The target was a bacterial STAS domain-containing protein, possibly one domain of a longer chain. Its sequence was: MYKLKMDASKNRLYITMVGFFNYEEIKKWSDETIAMTKKLKPGYAVITDISQFKPTTPEGTKEIERVQVYFKTSGVGTGVRVVGDNVLSALQFKRMSVISGYDPINMATLAEAEKLLDSQK

The site was mostly helical, flanked by loops and a strand. The binder was an antibody Fv, with this starting sequence: VH: QVQLVQSGAEVKKPGASVKVSCKASGYTFADYITGWFRQAPGQGLEWIGDIKALYGVTNYNEIFKGKATMTADTSTNTAYMELSSLRSEDTAVYYCSRDSLYGYFDYWGQGTLVTVSS VL: DIQMTQRPDSLSASVGDRVTMSCKSSQSYPFGNLLAYAVTWYQQKPGQPPKLLIYWLSTRASGVPDRFSGSGSGTDFTFTISSLQPEDIATYYCQNSLKLPPTFGQGTKVEIK

Predicted complex (target, then binder):
Amino acid sequence: MYKLKMDASKNRLYITMVGFFNYEEIKKWSDETIAMTKKLKPGYAVITDISQFKPTTPEGTKEIERVQVYFKTSGVGTGVRVVGDNVLSALQFKRMSVISGYDPINMATLAEAEKLLDSQK
Amino acid sequence: QVQLVQSGAEVKKPGASVKVSCKASGYTFADYITGWFRQAPGQGLEWIGDIKALYGVTNYNEIFKGKATMTADTSTNTAYMELSSLRSEDTAVYYCSRDSLYGYFDYWGQGTLVTVSS
Amino acid sequence: DIQMTQRPDSLSASVGDRVTMSCKSSQSYPFGNLLAYAVTWYQQKPGQPPKLLIYWLSTRASGVPDRFSGSGSGTDFTFTISSLQPEDIATYYCQNSLKLPPTFGQGTKVEIK
Repeated sequence: MYKLKMDASKNRLYITMVGFFNYEEIKKWSDETIAMTKKLKPGYAVITDISQFKPTTPEGTKEIERVQVYFKTSGVGTGVRVVGDNVLSALQFKRMSVISGYDPINMATLAEAEKLLDSQK
Repeated sequence: QVQLVQSGAEVKKPGASVKVSCKASGYTFADYITGWFRQAPGQGLEWIGDIKALYGVTNYNEIFKGKATMTADTSTNTAYMELSSLRSEDTAVYYCSRDSLYGYFDYWGQGTLVTVSS
Repeated sequence: DIQMTQRPDSLSASVGDRVTMSCKSSQSYPFGNLLAYAVTWYQQKPGQPPKLLIYWLSTRASGVPDRFSGSGSGTDFTFTISSLQPEDIATYYCQNSLKLPPTFGQGTKVEIK
């Protein structure tokens, strides 16, 4: 399951991803994420919480990469990835970041991610 | 069933170019990253760069920028690496390999010996 | 760049011996075990391409015998062959893929006495 939340006052997108997604779920997530991001101003920040996410399939990586390419080309500012102790998902996302050119900062907790982004403005 | 088959050995003179091919089968080539590696005689492995065929996105090791050019043809499931301005130091076996999408390389081509001599 | 240093450069052992070799990264990574899980081990026999043995620090690839194992933490990683066999004569490489460029150790050559 996933949750998308926009905070327009902070120009910030929150993404939470939990468990394993089949291709249909990843596709739905990618389309909705891009649509929501279009409502933000260039220079927006993104927090992606993958602490409970399970690594996806090769087909799923295409959709996550598509979102990351969109962030990169639509003027994302600072990106943060909340990983907790989820090493394998962090590795998969790091590899996709190499392909997409969108390479967010890994952090352990949401609180740390918010503290970082709040300090930049 | 996953297989990477490289083009045959090449003998070149200094200053020439060489283009090595790597034909993939048994998997969806466009969905994966193909990496290229150099191994000089008696030496270890050096990563040259990689390409994701679906996007045409390339990454190069800094020491090979301007030396190596990678392309891919999704219609033939073939990756290519071209080396320009060959020198005797470029004598090596060149490998292609499939990136698992986690940064480790699970299947390798048989290697292509490129010999550069006067 | 992350540099991977292997030791020893070569070793010679008898069939049935336990063989160990080390791989050390030039950098630590403060975030969890991420660096450790980016460590991979390959076997390369003369005239052959490298073969994947161990990925994600300690996971054996399909068809790889139980005698091969990987471990480690921080910047220090170990590859072990619990009982050396004649077919294990090869050079062994560690690899790190946490950052570009992915880098390999210089290799450890294993021979039979």

Binder residues carry the prefix H: (heavy chain) or L: (light chain), target residues carry none, and numbering is sequential along each chain. All structures and binding effects described here were computed, and none was measured.

Initially, the heavy chain covered Pro58, Lys62, Glu65, Arg95 and Ile99, while the light chain lay over Val87, Leu88, Leu91 and the region around Met107. Each design was made from and compared with the reference, the best design up to that point, beginning with the starting Fv.

The first replacement, H:Tyr32Met in CDR-H1, removed a ring that rested on Pro58. Predicted affinity fell, and the complex could not be modelled reliably. Aromatic rings stack well on proline, and a flexible methionine may have been a poor substitute for that flat surface.

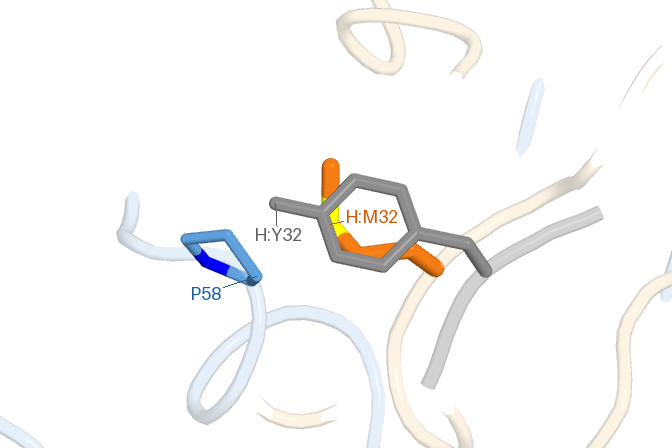
H:Tyr32Met is shown with Pro58, with the old side chain gray, the new one orange and the target's residues blue. Here and below, any dashes link polar atoms that lie close in one sampled model; the description keeps to bonds found in a majority of the models.

L:Leu34Tyr altered a CDR-L1 leucine that lay against Ala90 and Leu91. This design had lower predicted affinity and an uncertain binding mode. The hydrophobic helix surface probably suited a compact aliphatic side chain better than a long ring with a polar tip.

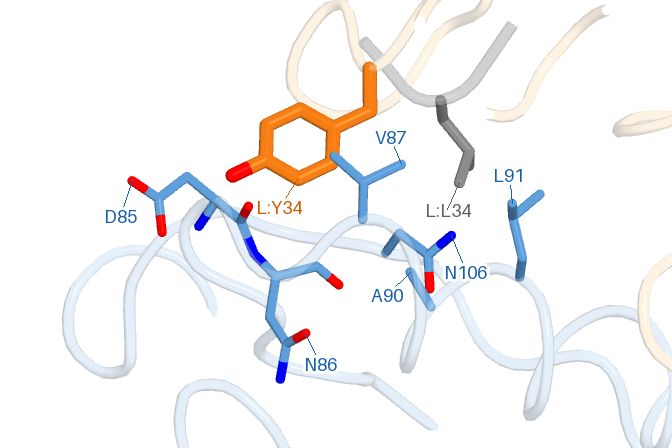
L:Leu34Tyr is overlaid on the earlier design's pose, near Val87, Ala90 and Leu91.

In the same loop, L:Gly32Lys added a side chain where glycine had made no consistent contact with the target. Predicted affinity rose, and the design became the reference. The lysine formed a salt bridge with Asp85, although H:Asp31 lost its contact and salt bridge with Lys62, and L:Leu34 left Ala90. Pairing with this loop carboxylate apparently outweighed those losses.

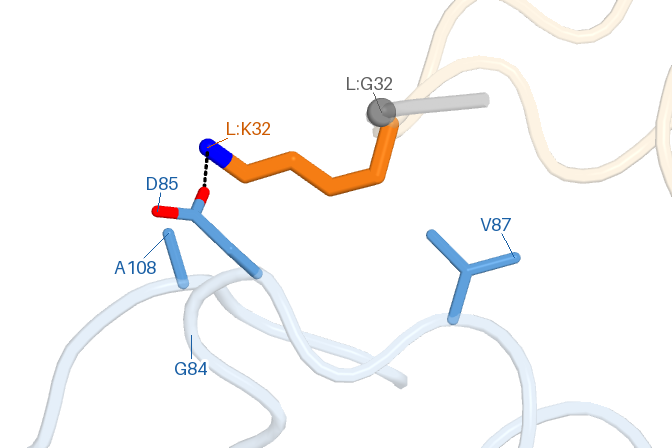
L:Gly32Lys is shown with Gly84, Asp85, Val87 and Ala108.

L:Leu34Pro replaced the leucine that now contacted Val87 and Leu91. A large fall in predicted affinity followed, with no dependable model of the complex. Proline has less reach and restricts the backbone, so it may have both uncovered the patch and distorted CDR-L1. Neither replacement tried here matched leucine.

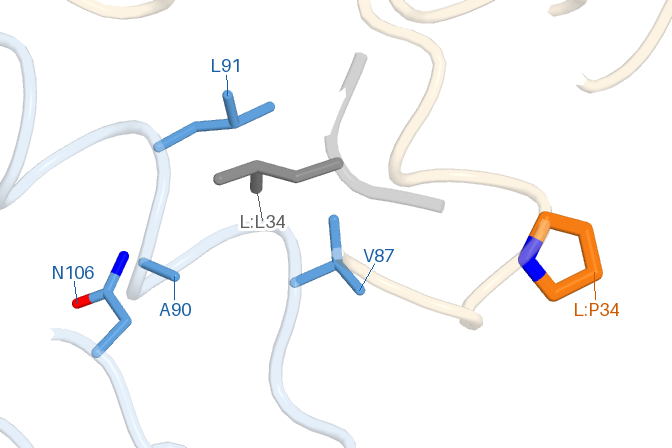
L:Leu34Pro is overlaid on the earlier design's pose, near Val87, Ala90 and Leu91.

In CDR-H3, H:Leu101Tyr enlarged a residue that touched Pro58. Predicted affinity fell sharply, and the placement of the Fv became uncertain. There may have been too little room for a rigid ring between the loop and the target's helices.

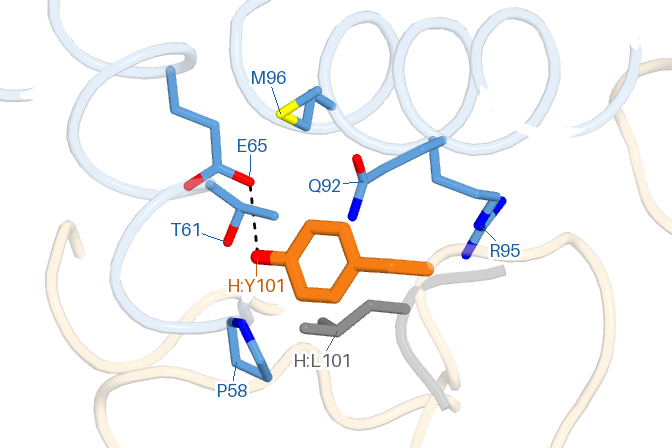
H:Leu101Tyr is shown with Pro58, Thr61, Glu65, Gln92, Arg95 and Met96.

L:Tyr29Leu changed a CDR-L1 residue that only grazed Asn106. The design fell far below the reference in predicted affinity and yielded no trustworthy complex. So marginal a contact did not explain the loss; the ring may instead have supported the shape of this long loop.

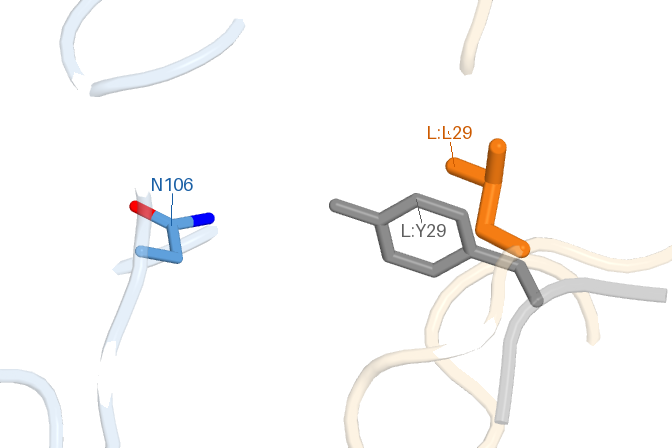
L:Tyr29Leu is shown with Asn106.

L:Leu98Thr put a smaller, more polar residue into CDR-L3, where leucine had brushed Lys94. Predicted affinity dropped steeply, and the binding mode was unresolved. The light contact offered little explanation, though β-branched threonine could have disturbed the loop or its packing within the antibody.

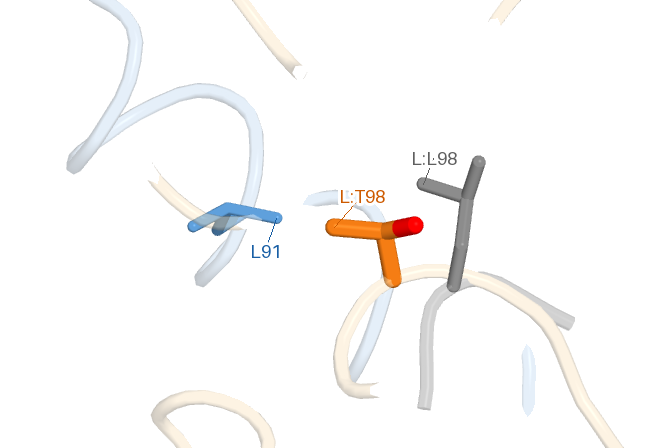
L:Leu98Thr is overlaid on the earlier design's pose, near Leu91.

L:Ala38Ile added bulk late in CDR-L1, at an alanine just within reach of Leu91. The result was a much lower predicted affinity, without a well-defined complex. Alanine may have fitted a tight space in which isoleucine crowded either the target or the neighbouring loops.

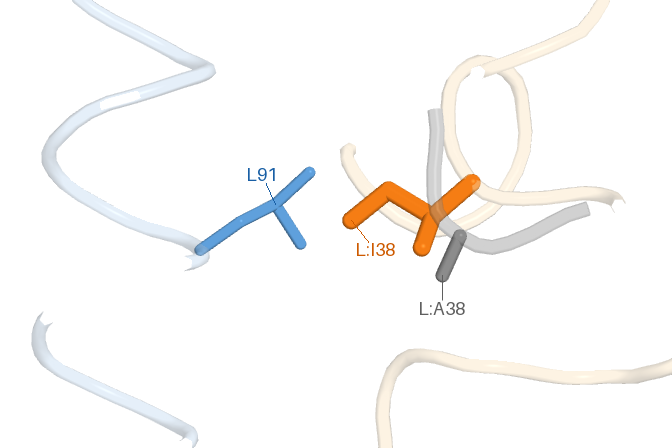
L:Ala38Ile is overlaid on the earlier design's pose, near Leu91.

L:Phe31Ser removed a CDR-L1 ring that lay across Val83, Asn106, Met107 and Ala108. Predicted affinity fell by a wide margin, and no orientation of the Fv was convincing. A small, polar serine could hardly cover the same surface, which suggested that the phenylalanine served as a hydrophobic anchor.

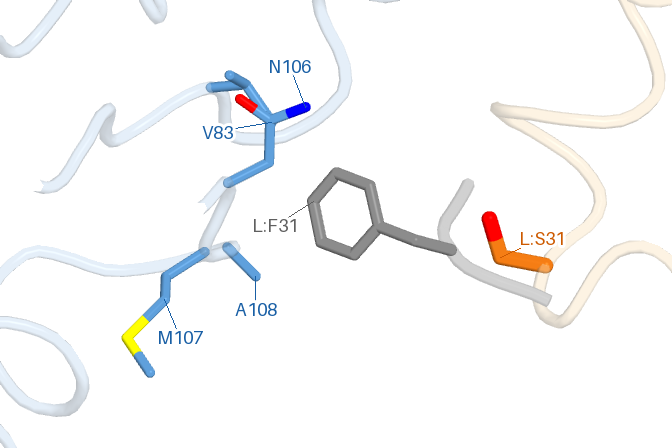
L:Phe31Ser is overlaid on the earlier design's pose, near Val83, Asn106, Met107 and Ala108.

H:Leu101Asp introduced a negative charge in place of the CDR-H3 leucine beside Pro58. This brought a large fall in predicted affinity and left the geometry of the complex in doubt. Although Arg95 was nearby, it already paired with H:Asp50 and H:Asp99, and burying another carboxylate there was probably costly.

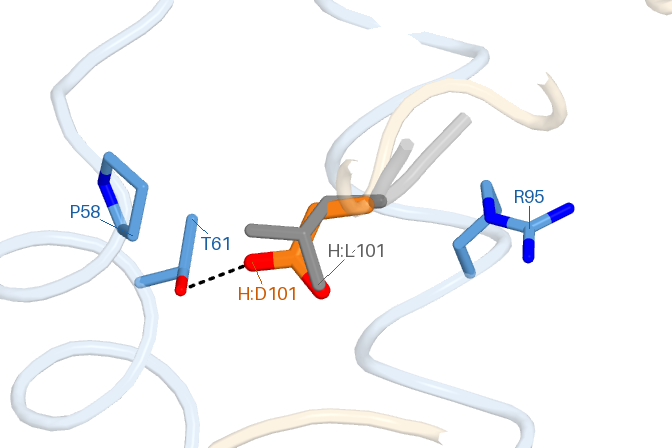
H:Leu101Asp is shown with Pro58, Thr61 and Arg95.

H:Asp31Leu replaced a CDR-H1 aspartate that, in the reference, touched Pro58 and sat close to the similarly charged Glu59. Predicted affinity rose, and this design was carried forward as the reference, retaining L:Lys32. The leucine lay against Pro58, Glu59 and Lys62, and H:Tyr55 gained a hydrogen bond to Glu65. The likely benefit was relief of charge repulsion, together with nonpolar contact against the proline and the carbon portions of the charged side chains.

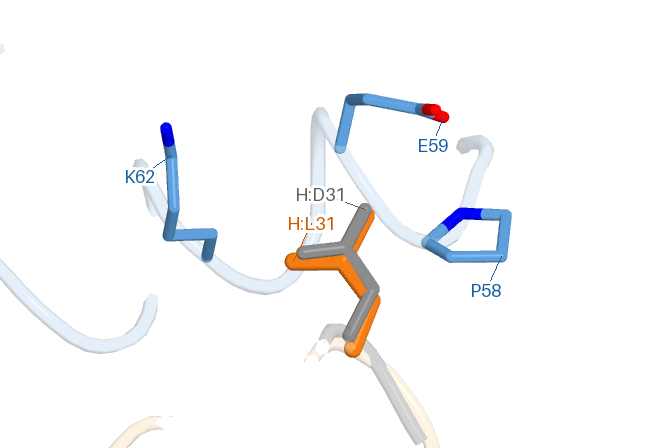
H:Asp31Leu is shown with Pro58, Glu59 and Lys62.

H:Asp99Tyr removed a CDR-H3 carboxylate that formed a salt bridge with Arg95. Predicted affinity was far lower, and the complex could not be placed with any certainty. Tyrosine can stack with arginine but cannot balance its charge, and its bulk may have added to the penalty.

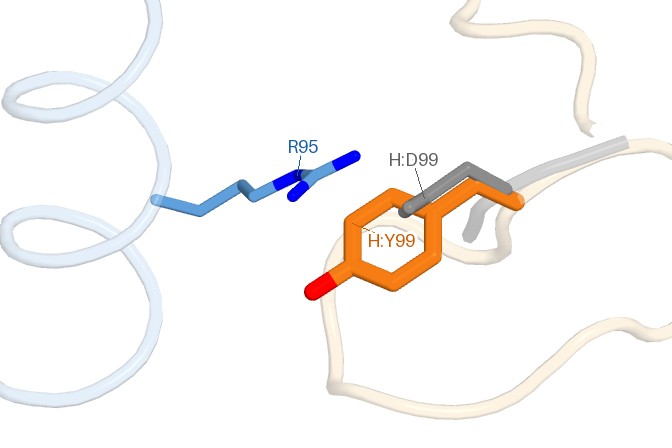
H:Asp99Tyr is shown with Arg95.

L:Lys32Tyr exchanged the CDR-L1 lysine paired with Asp85 for an aromatic residue. Predicted affinity fell. The tyrosine contacted Val83, Gly84, Asp85 and Ala108 and hydrogen-bonded to the Gly84 backbone, but the salt bridge was gone. Elsewhere, H:Lys52 lost its packing against Glu65, and H:Tyr55 its hydrogen bond to that residue. Broader local contact seemed not to compensate for the lost charge pair and the looser heavy-chain fit.

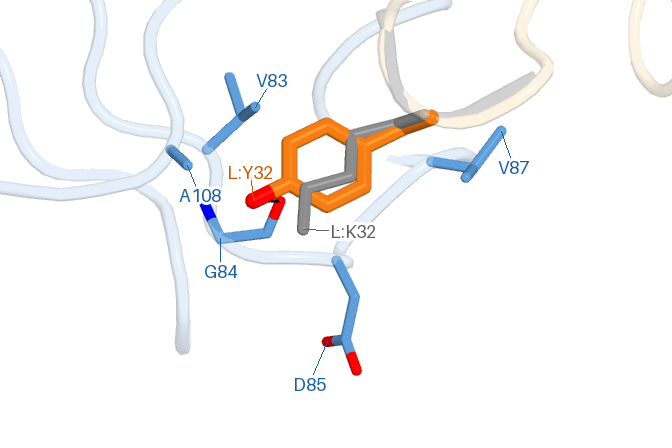
L:Lys32Tyr is shown with Val83, Gly84, Asp85, Val87 and Ala108.

H:Asp99Thr substituted a small, neutral side chain for the aspartate bridging to Arg95. The fall in predicted affinity was large, and no reliable binding mode emerged. Since threonine and tyrosine both fared badly despite their different sizes, loss of the negative charge was the likeliest common cause.

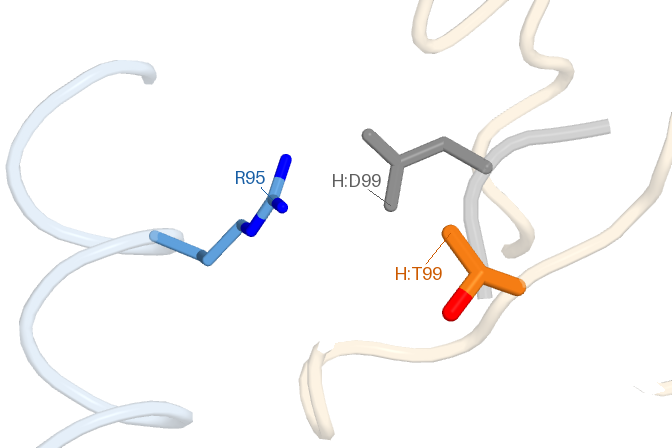
H:Asp99Thr is shown with Arg95.

H:Leu101Gly deleted the CDR-H3 side chain that rested against Pro58. Predicted affinity rose, making this design the reference. The glycine made only glancing contact with Gln92 and Arg95, so new contacts did not account for the gain. Taken with the tyrosine and aspartate results, this suggested a cramped position where the Pro58 contact was dispensable and a small, flexible residue let the loop settle.

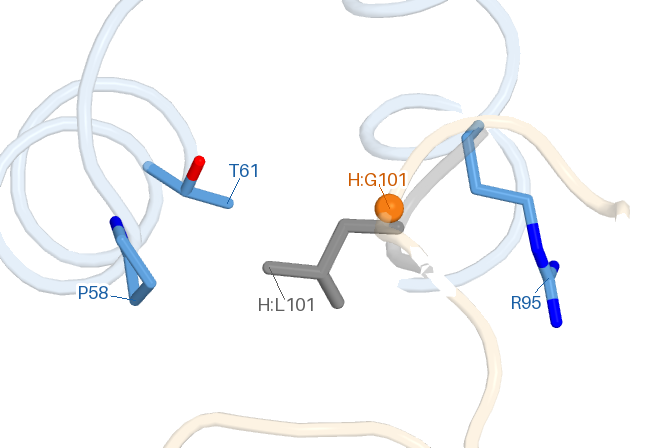
H:Leu101Gly is shown with Pro58, Thr61 and Arg95.

The best design overall thus combined L:Gly32Lys, H:Asp31Leu and H:Leu101Gly. Its predicted affinity was far above that of the starting Fv, and its interface was modelled with confidence. Its sequence was: VH: QVQLVQSGAEVKKPGASVKVSCKASGYTFALYITGWFRQAPGQGLEWIGDIKALYGVTNYNEIFKGKATMTADTSTNTAYMELSSLRSEDTAVYYCSRDSGYGYFDYWGQGTLVTVSS VL: DIQMTQRPDSLSASVGDRVTMSCKSSQSYPFKNLLAYAVTWYQQKPGQPPKLLIYWLSTRASGVPDRFSGSGSGTDFTFTISSLQPEDIATYYCQNSLKLPPTFGQGTKVEIK

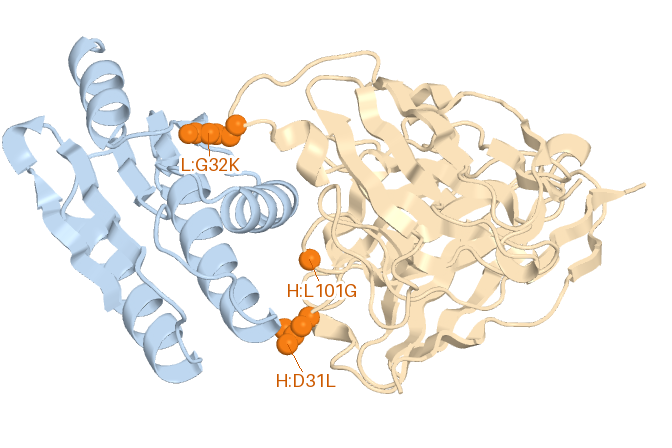
The whole final complex is shown with the target pale blue, the binder pale orange and the side chains that differ from the start as orange spheres.

The predictions favored a binder that matched the target's charges: acidic H:Asp99 facing Arg95, basic L:Lys32 facing Asp85, and nonpolar H:Leu31 beside Pro58 and Glu59. They also favored an aromatic L:Phe31 over Val83 and Asn106 to Ala108, an aliphatic L:Leu34 on Val87 and Leu91, and the ring of H:Tyr32 on Pro58. Small residues were preferred at H:101 and L:38, while L:Tyr29 and L:Leu98 were best retained despite their limited contact when tested.

Other contacts in the final model were never tested by replacement. H:Asp50 paired with Arg95, H:Lys52 and H:Tyr55 engaged Glu65, and CDR-H2 and H:Ile33 covered Ile99. H:Tyr102, L:Trp56 and L:Leu100 lay on Leu91, Leu88 and Val98, respectively.

The predictions argued against an acid next to Glu59, neutral substitutes for the tested partners of Arg95 and Asp85, bulk or negative charge at H:101, and tyrosine or proline at L:34. On this target, they favored complementary charge and a close fit over simply adding contact.